# Antibody contacts on a fungal A/B barrel protein

The target is a stress-response A/B barrel domain-containing protein from the fungal group Suillineae, and the sequence may represent just one domain. The binding site combines a largely helical stretch with neighbouring strands.

Target sequence: MTIHHIVLLKFKPEVTPEQKQSVKDSIRALPSQIPAIQSIVAGDTLFNHLGHGYDEGVIFLFESVAKLDEYRPHKAHTDYQASSAPYIEDKLIFDIESA

The binder is an antibody Fv with a heavy chain (HC) and a light chain (LC), each numbered sequentially from its first residue.

Starting design: VH: EVQLQESGPSLVKPSQTLSLTCSVTGDSVTSDSWSWIRKFPGNKLEYMGYIFSPGITEYHPSLKSRISITRDTSKNQYYLQLNSVTTEDTATYYCASFGGEVWGAGTTVTVSS VL: DIVLTQSPATLSVTPGDSVSLSCRASQSVDAELHWYQQKSHESPRLLIKYARSLESGIPSRFSGSGSGTDFTLSINSVETEDFGMYFCQQDLALPATFGGGTKLEIK

Residues marked HC or LC belong to the binder, and all others to the target. Every structure and binding outcome here is computed, not measured. Each design is built on and compared with the reference, the best design so far.

## The CDR2 loops and their neighbours

What follows from I to T at HC position 56 and Y to S at LC position 50? The pair is predicted to be severely damaging. LC Y50 lies against R72, P73, H77 and T78 and hydrogen-bonds to Q81, whereas serine reaches only R72. HC T56 keeps P86 but loses Y87. Both smaller side chains cover less surface, so either could be responsible.

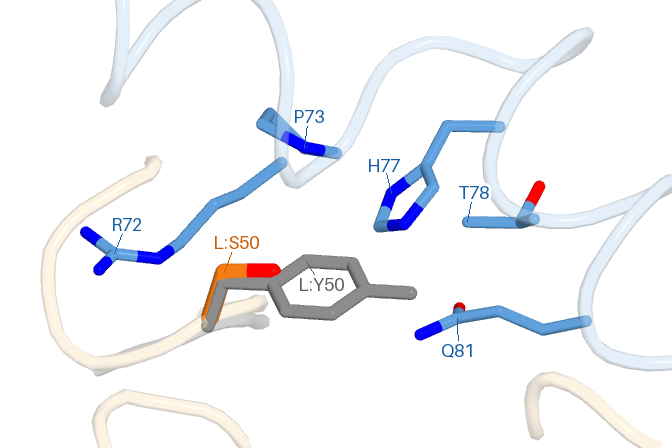
Y to S at LC position 50 beside R72, P73, H77, T78 and Q81, with the old side chain gray, the new one orange and target residues blue. The close-ups each come from a single predicted structure, whose polar contacts are dashed; the text goes by what most predictions agree on, which may be fewer bonds.

How do S to N at HC position 53 and L to F at LC position 92 fare? They are predicted to be tolerated, leaving the reference unchanged. HC residue 53 merely grazes the target in either form. In CDR-L3, phenylalanine extends leucine's K91 contact to I93, and LC E32 gains a salt bridge to K91, without a clear benefit.

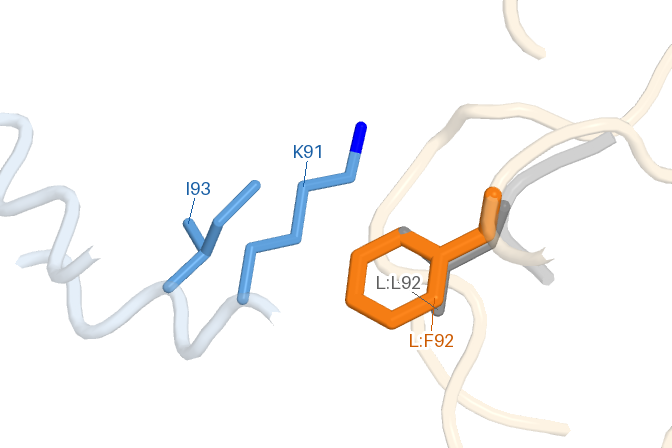
L to F at LC position 92, with K91 and I93.

What about F to M at HC position 98 with S to Y at LC position 53? The prediction is heavily damaging. The original residues rest on A82 and P73, respectively, but the new complex cannot be placed with confidence, so contacts offer no explanation.

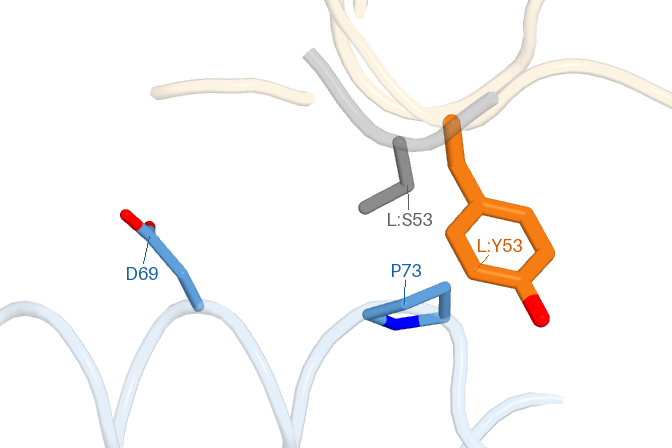
S to Y at LC position 53, near D69 and P73.

What comes of F to M at HC position 52 and E to D at LC position 32? This design is predicted to be strongly damaging. Methionine touches S83 and P86 where the ring covered A85 and P86, while LC D32 preserves the Q81 hydrogen bond. HC D32 gains a salt bridge to K75, but HC I56 leaves P86 and Y87, suggesting that CDR-H2 sits less snugly.

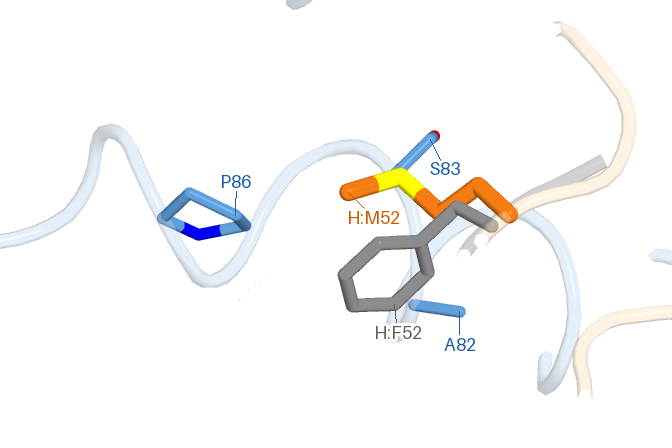
F to M at HC position 52 near A82, S83 and P86, with the old binder laid onto the new pose.

## Across the helical face

What happens with S to F at HC position 33, G to T at HC position 99, S to I at LC position 53 and L to F at LC position 92? Together they are predicted to be advantageous, and this design becomes the reference.

In CDR-H1, HC F33 exchanges serine's hydrogen bond to the A82 backbone for packing across D79, A82 and S83. In CDR-H3, HC T99 reaches T78, where glycine had no stable contact. LC I53 adds D69 to its P73 contact, and LC F92 adds I93 to K91. The pose shifts, with HC S31 and HC D32 engaging K75 while HC F52 and HC I56 leave P86. Broader packing plausibly helps, but no single mutation can be credited.

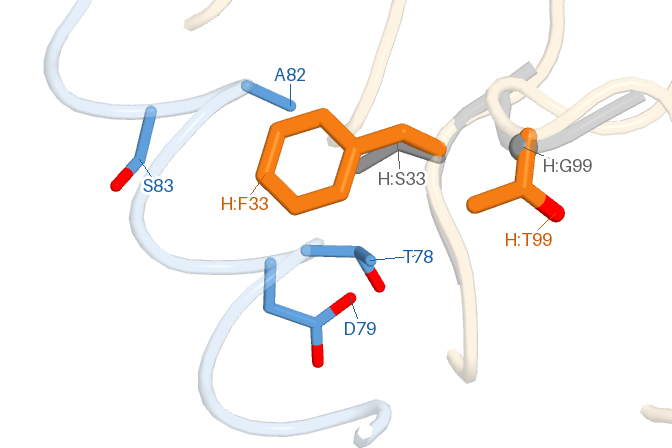
S to F at HC position 33 and G to T at HC position 99 beside T78, D79, A82 and S83, with the old binder laid onto the new pose.

How does the reference take E to D at LC position 32 and A to F at LC position 96? The combination is predicted to be advantageous, and both mutations are carried forward. The shorter acid retains the Q81 hydrogen bond but gives up the K91 salt bridge. LC F96 just brushes A85, and the LC F92 backbone gains a hydrogen bond to K91. These modest changes do not clearly explain the gain.

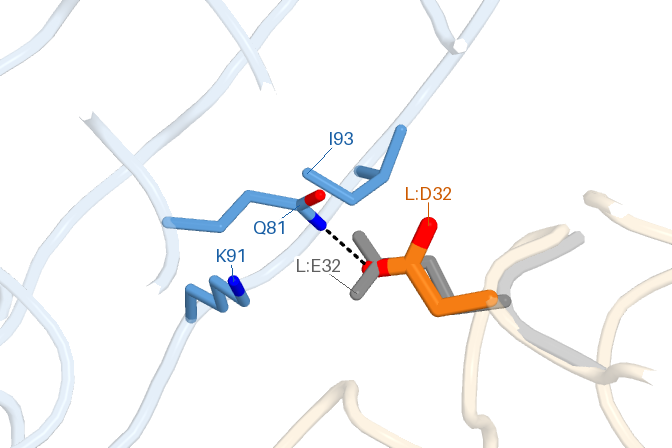
E to D at LC position 32, with Q81, K91 and I93.

What is the effect of D to Q at LC position 32 and Y to G at LC position 50? It is predicted to be severely damaging. Glutamine still bonds to Q81. Glycine, however, forfeits all of tyrosine's contacts: packing on R72, P73, T78 and Q81, and hydrogen bonds to Q81 and the R72 backbone. That makes it the likelier cause.

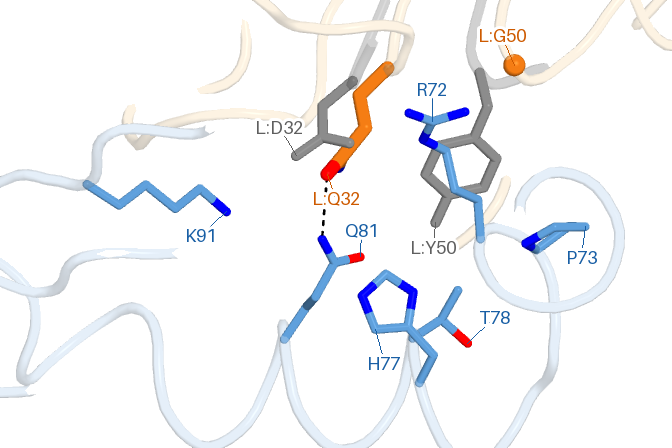
Y to G at LC position 50 and D to Q at LC position 32, with R72, P73, H77, T78, Q81 and K91.

And F to Q at HC position 33 with Y to V at LC position 50? These are predicted to be damaging. Glutamine gains a hydrogen bond to D79 but loses S83. Valine keeps R72 and P73 yet cannot make tyrosine's hydrogen bonds, and LC D32 also releases Q81. One new polar contact apparently cannot offset these losses.

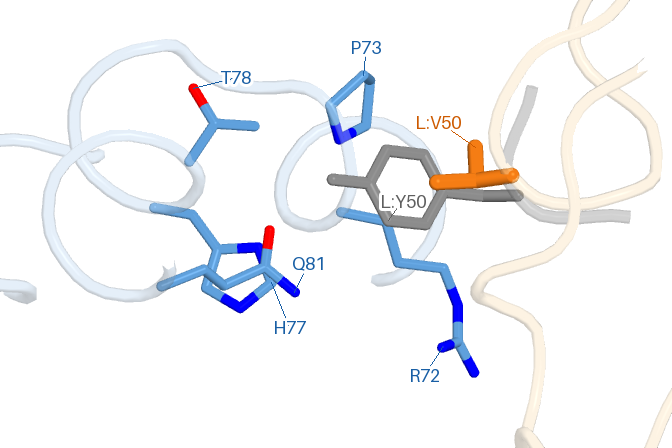
Y to V at LC position 50, with R72, P73, H77, T78 and Q81.

## Charged residues around the site

What results from D to V at LC position 30 and I to K at LC position 53? The predicted effect is strongly damaging. In CDR-L1, valine keeps the I93 contact and removes a negative charge near D95, but sacrifices the R72 salt bridge. Lysine touches P73 and loses D69, forming no salt bridge with it. Together, the mutations may make the binder too positive around R72.

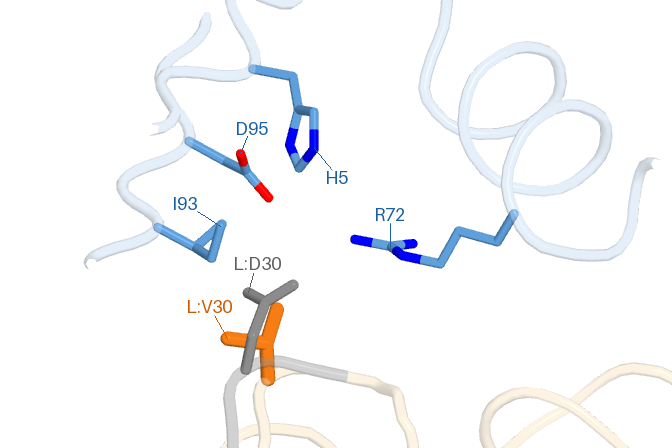
D to V at LC position 30, with H5, R72, I93 and D95.

How does threonine do at two sites, D to T at HC position 32 and I to T at LC position 53? It is predicted to be tolerated, and the reference stays. HC T32 loses the K75 salt bridge but also removes a like charge near D79, effects that may cancel. LC T53 only skims D69, suggesting that isoleucine's packing on D69 and P73 is dispensable here.

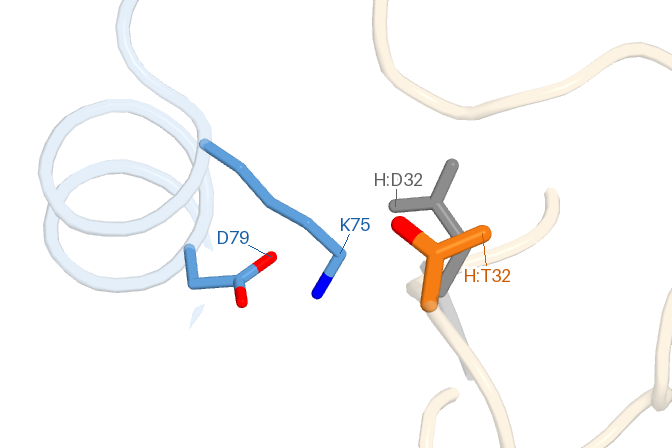
D to T at HC position 32, between K75 and D79.

What do E to I at HC position 58 and F to D at LC position 92 bring? They are predicted to be damaging. HC residue 58 contacts P86 either way. LC D92 forms a salt bridge with K91, as does LC D32, but the packing on K91 and I93 and the backbone hydrogen bond disappear. This strand seems to prefer nonpolar cover to charge pairing.

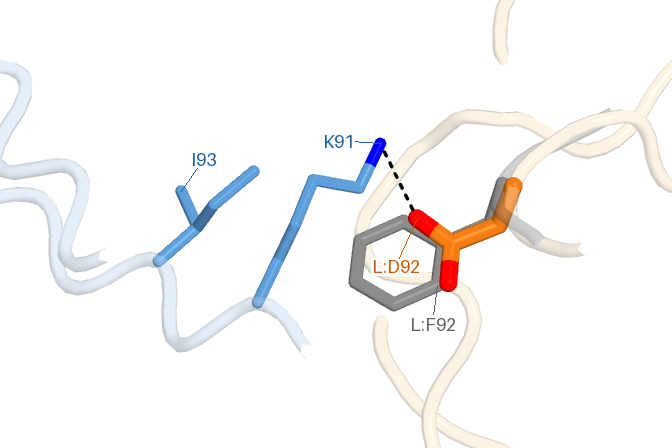
F to D at LC position 92, with K91 and I93.

## The CDR3 loops and their surroundings

What happens with S to W at HC position 31 and T to H at HC position 99? The design is predicted to be heavily damaging. Tryptophan scarcely reaches K75, and the hydrogen bond from the binder's backbone is lost. Histidine still meets T78, but LC Y50 no longer rests on Q81. The bulkier rings may disturb the fit along the helix.

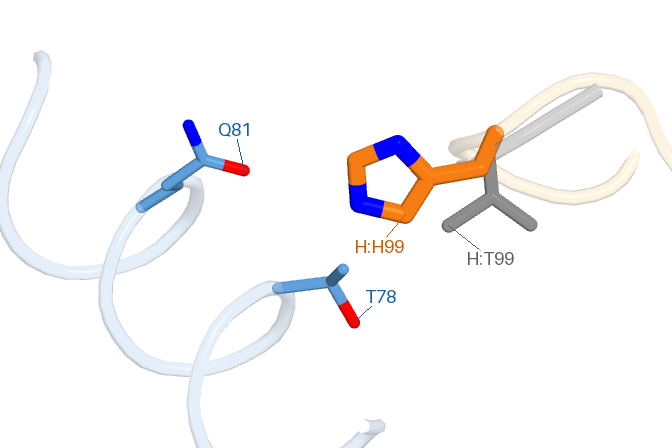
T to H at HC position 99, with T78 and Q81.

What of E to Y at HC position 58 and F to Y at HC position 98? Both together are predicted to be tolerated, and neither is kept. HC Y98 covers A82 as phenylalanine did, while HC Y58 has only marginal contact with P86. LC D32 loses its Q81 bond and LC Y50 its packing on T78 and Q81, at little apparent cost.

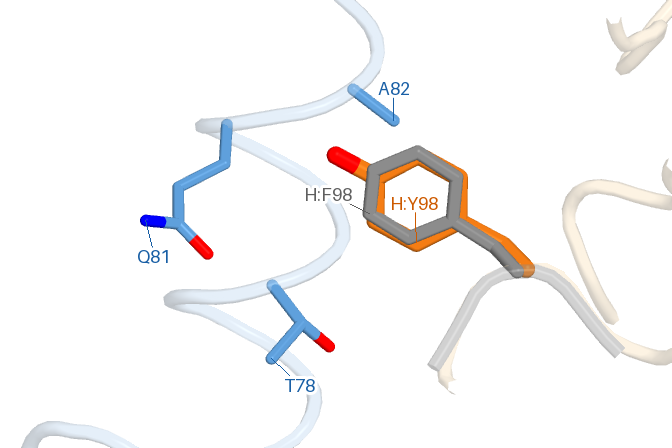
F to Y at HC position 98, with T78, Q81 and A82.

How do E to W at HC position 58 and A to L at LC position 93 compare? They are predicted to be advantageous and give a new reference. Tryptophan maintains the P86 contact, and leucine lies against D90 and K91, where alanine had no lasting contact. The same LC D32 and LC Y50 contacts vanish as in the previous design. Added nonpolar surface may explain the gain, though neither mutation is tested alone.

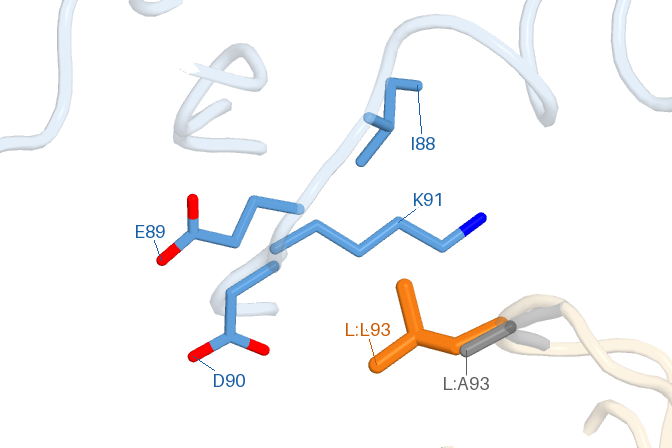
A to L at LC position 93, with I88, E89, D90 and K91.

What changes with D to E at LC position 32 and F to I at LC position 96? The pair is predicted to be tolerated and is not adopted. Aspartate now only grazes Q81 and K91, whereas the longer glutamate makes a hydrogen bond and a salt bridge to them. Isoleucine loses the faint A85 contact. Pairing with K91 again yields no evident advantage.

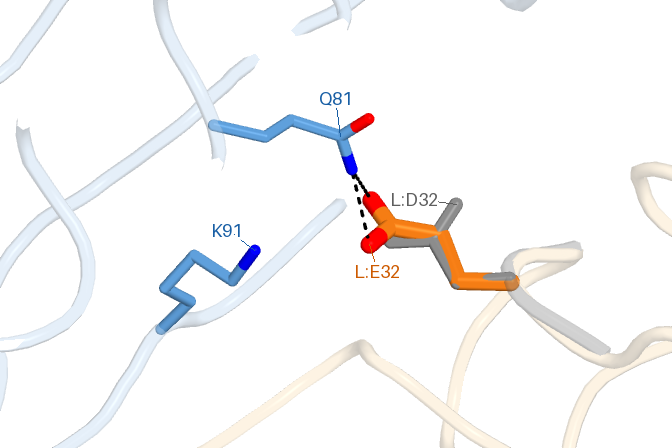
D to E at LC position 32, with Q81 and K91.

## The R72 and A82 patches

What follows from F to L at HC position 98 and Y to E at LC position 50? This design is predicted to be tolerated, so the reference holds. Leucine still covers A82. Glutamate loses tyrosine's hydrogen bonds but keeps the packing on R72 and P73. Its negative charge may suit the nearby arginine, although no salt bridge appears.

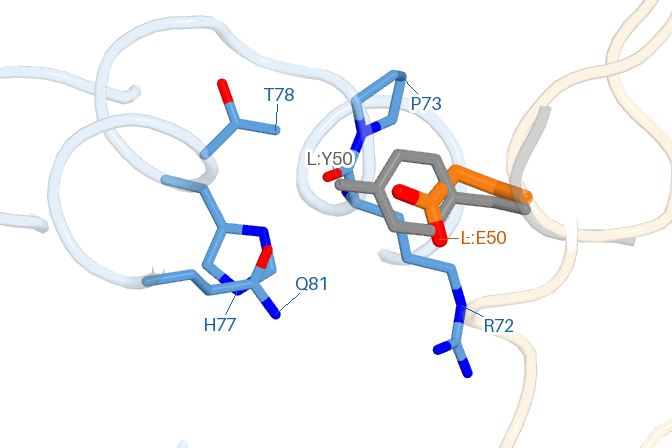
Y to E at LC position 50, with R72, P73, H77, T78 and Q81.

What about Y to D at HC position 50 and Y to T at LC position 50? The outcome is predicted to be damaging. HC Y50 rests on A82 and bonds to its backbone, while aspartate makes no stable contact. LC T50 retains only R72, losing P73 and both hydrogen bonds. LC D32 regains Q81, which apparently cannot compensate.

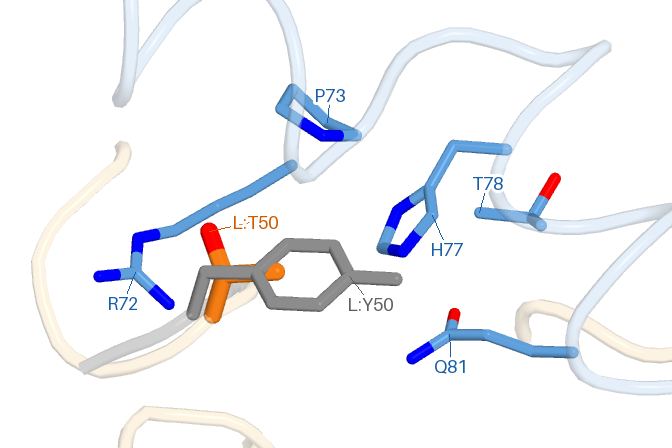
Y to T at LC position 50, with R72, P73, H77, T78 and Q81.

## What the target wants

The best design is the last reference, with a confidently modelled interface and a large predicted improvement over the start. It carries the new residues HC F33, HC T99, HC W58, LC D32, LC I53, LC F92, LC L93 and LC F96.

Final design: VH: EVQLQESGPSLVKPSQTLSLTCSVTGDSVTSDFWSWIRKFPGNKLEYMGYIFSPGITWYHPSLKSRISITRDTSKNQYYLQLNSVTTEDTATYYCASFTGEVWGAGTTVTVSS VL: DIVLTQSPATLSVTPGDSVSLSCRASQSVDADLHWYQQKSHESPRLLIKYARILESGIPSRFSGSGSGTDFTLSINSVETEDFGMYFCQQDFLLPFTFGGGTKLEIK

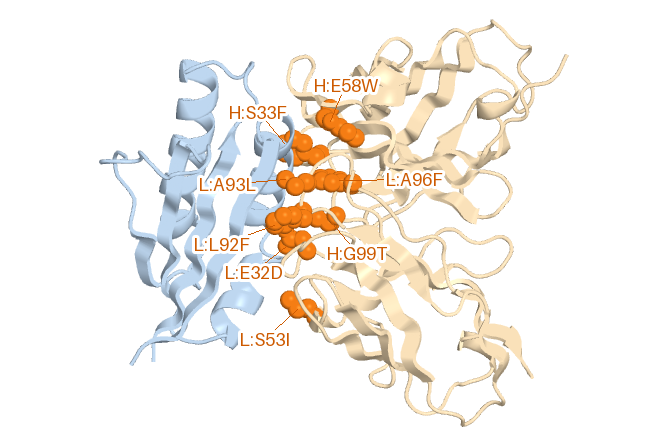
The whole final complex, with the target pale blue, the binder pale orange and side chains that differ from the start as orange spheres.

The predictions favor broad packing along the helical face. HC F33, HC Y50 and HC F98 surround A82, with tyrosine or leucine also tolerated at HC position 98. Small residues suit HC position 31 beside K75 and HC position 99 beside T78, while HC W58 covers P86. Around R72, the predictions favor an acid at LC position 30 and tyrosine at LC position 50, where glutamate is the only tolerated replacement tried. On the strands, they favor hydrophobic LC F92 and LC L93 over D90, K91 and I93.

They argue against short side chains at position 50 of either chain, lysine or tyrosine at LC position 53, and trading packing for a K91 salt bridge. Because mutations always come in combinations, these preferences remain inferences.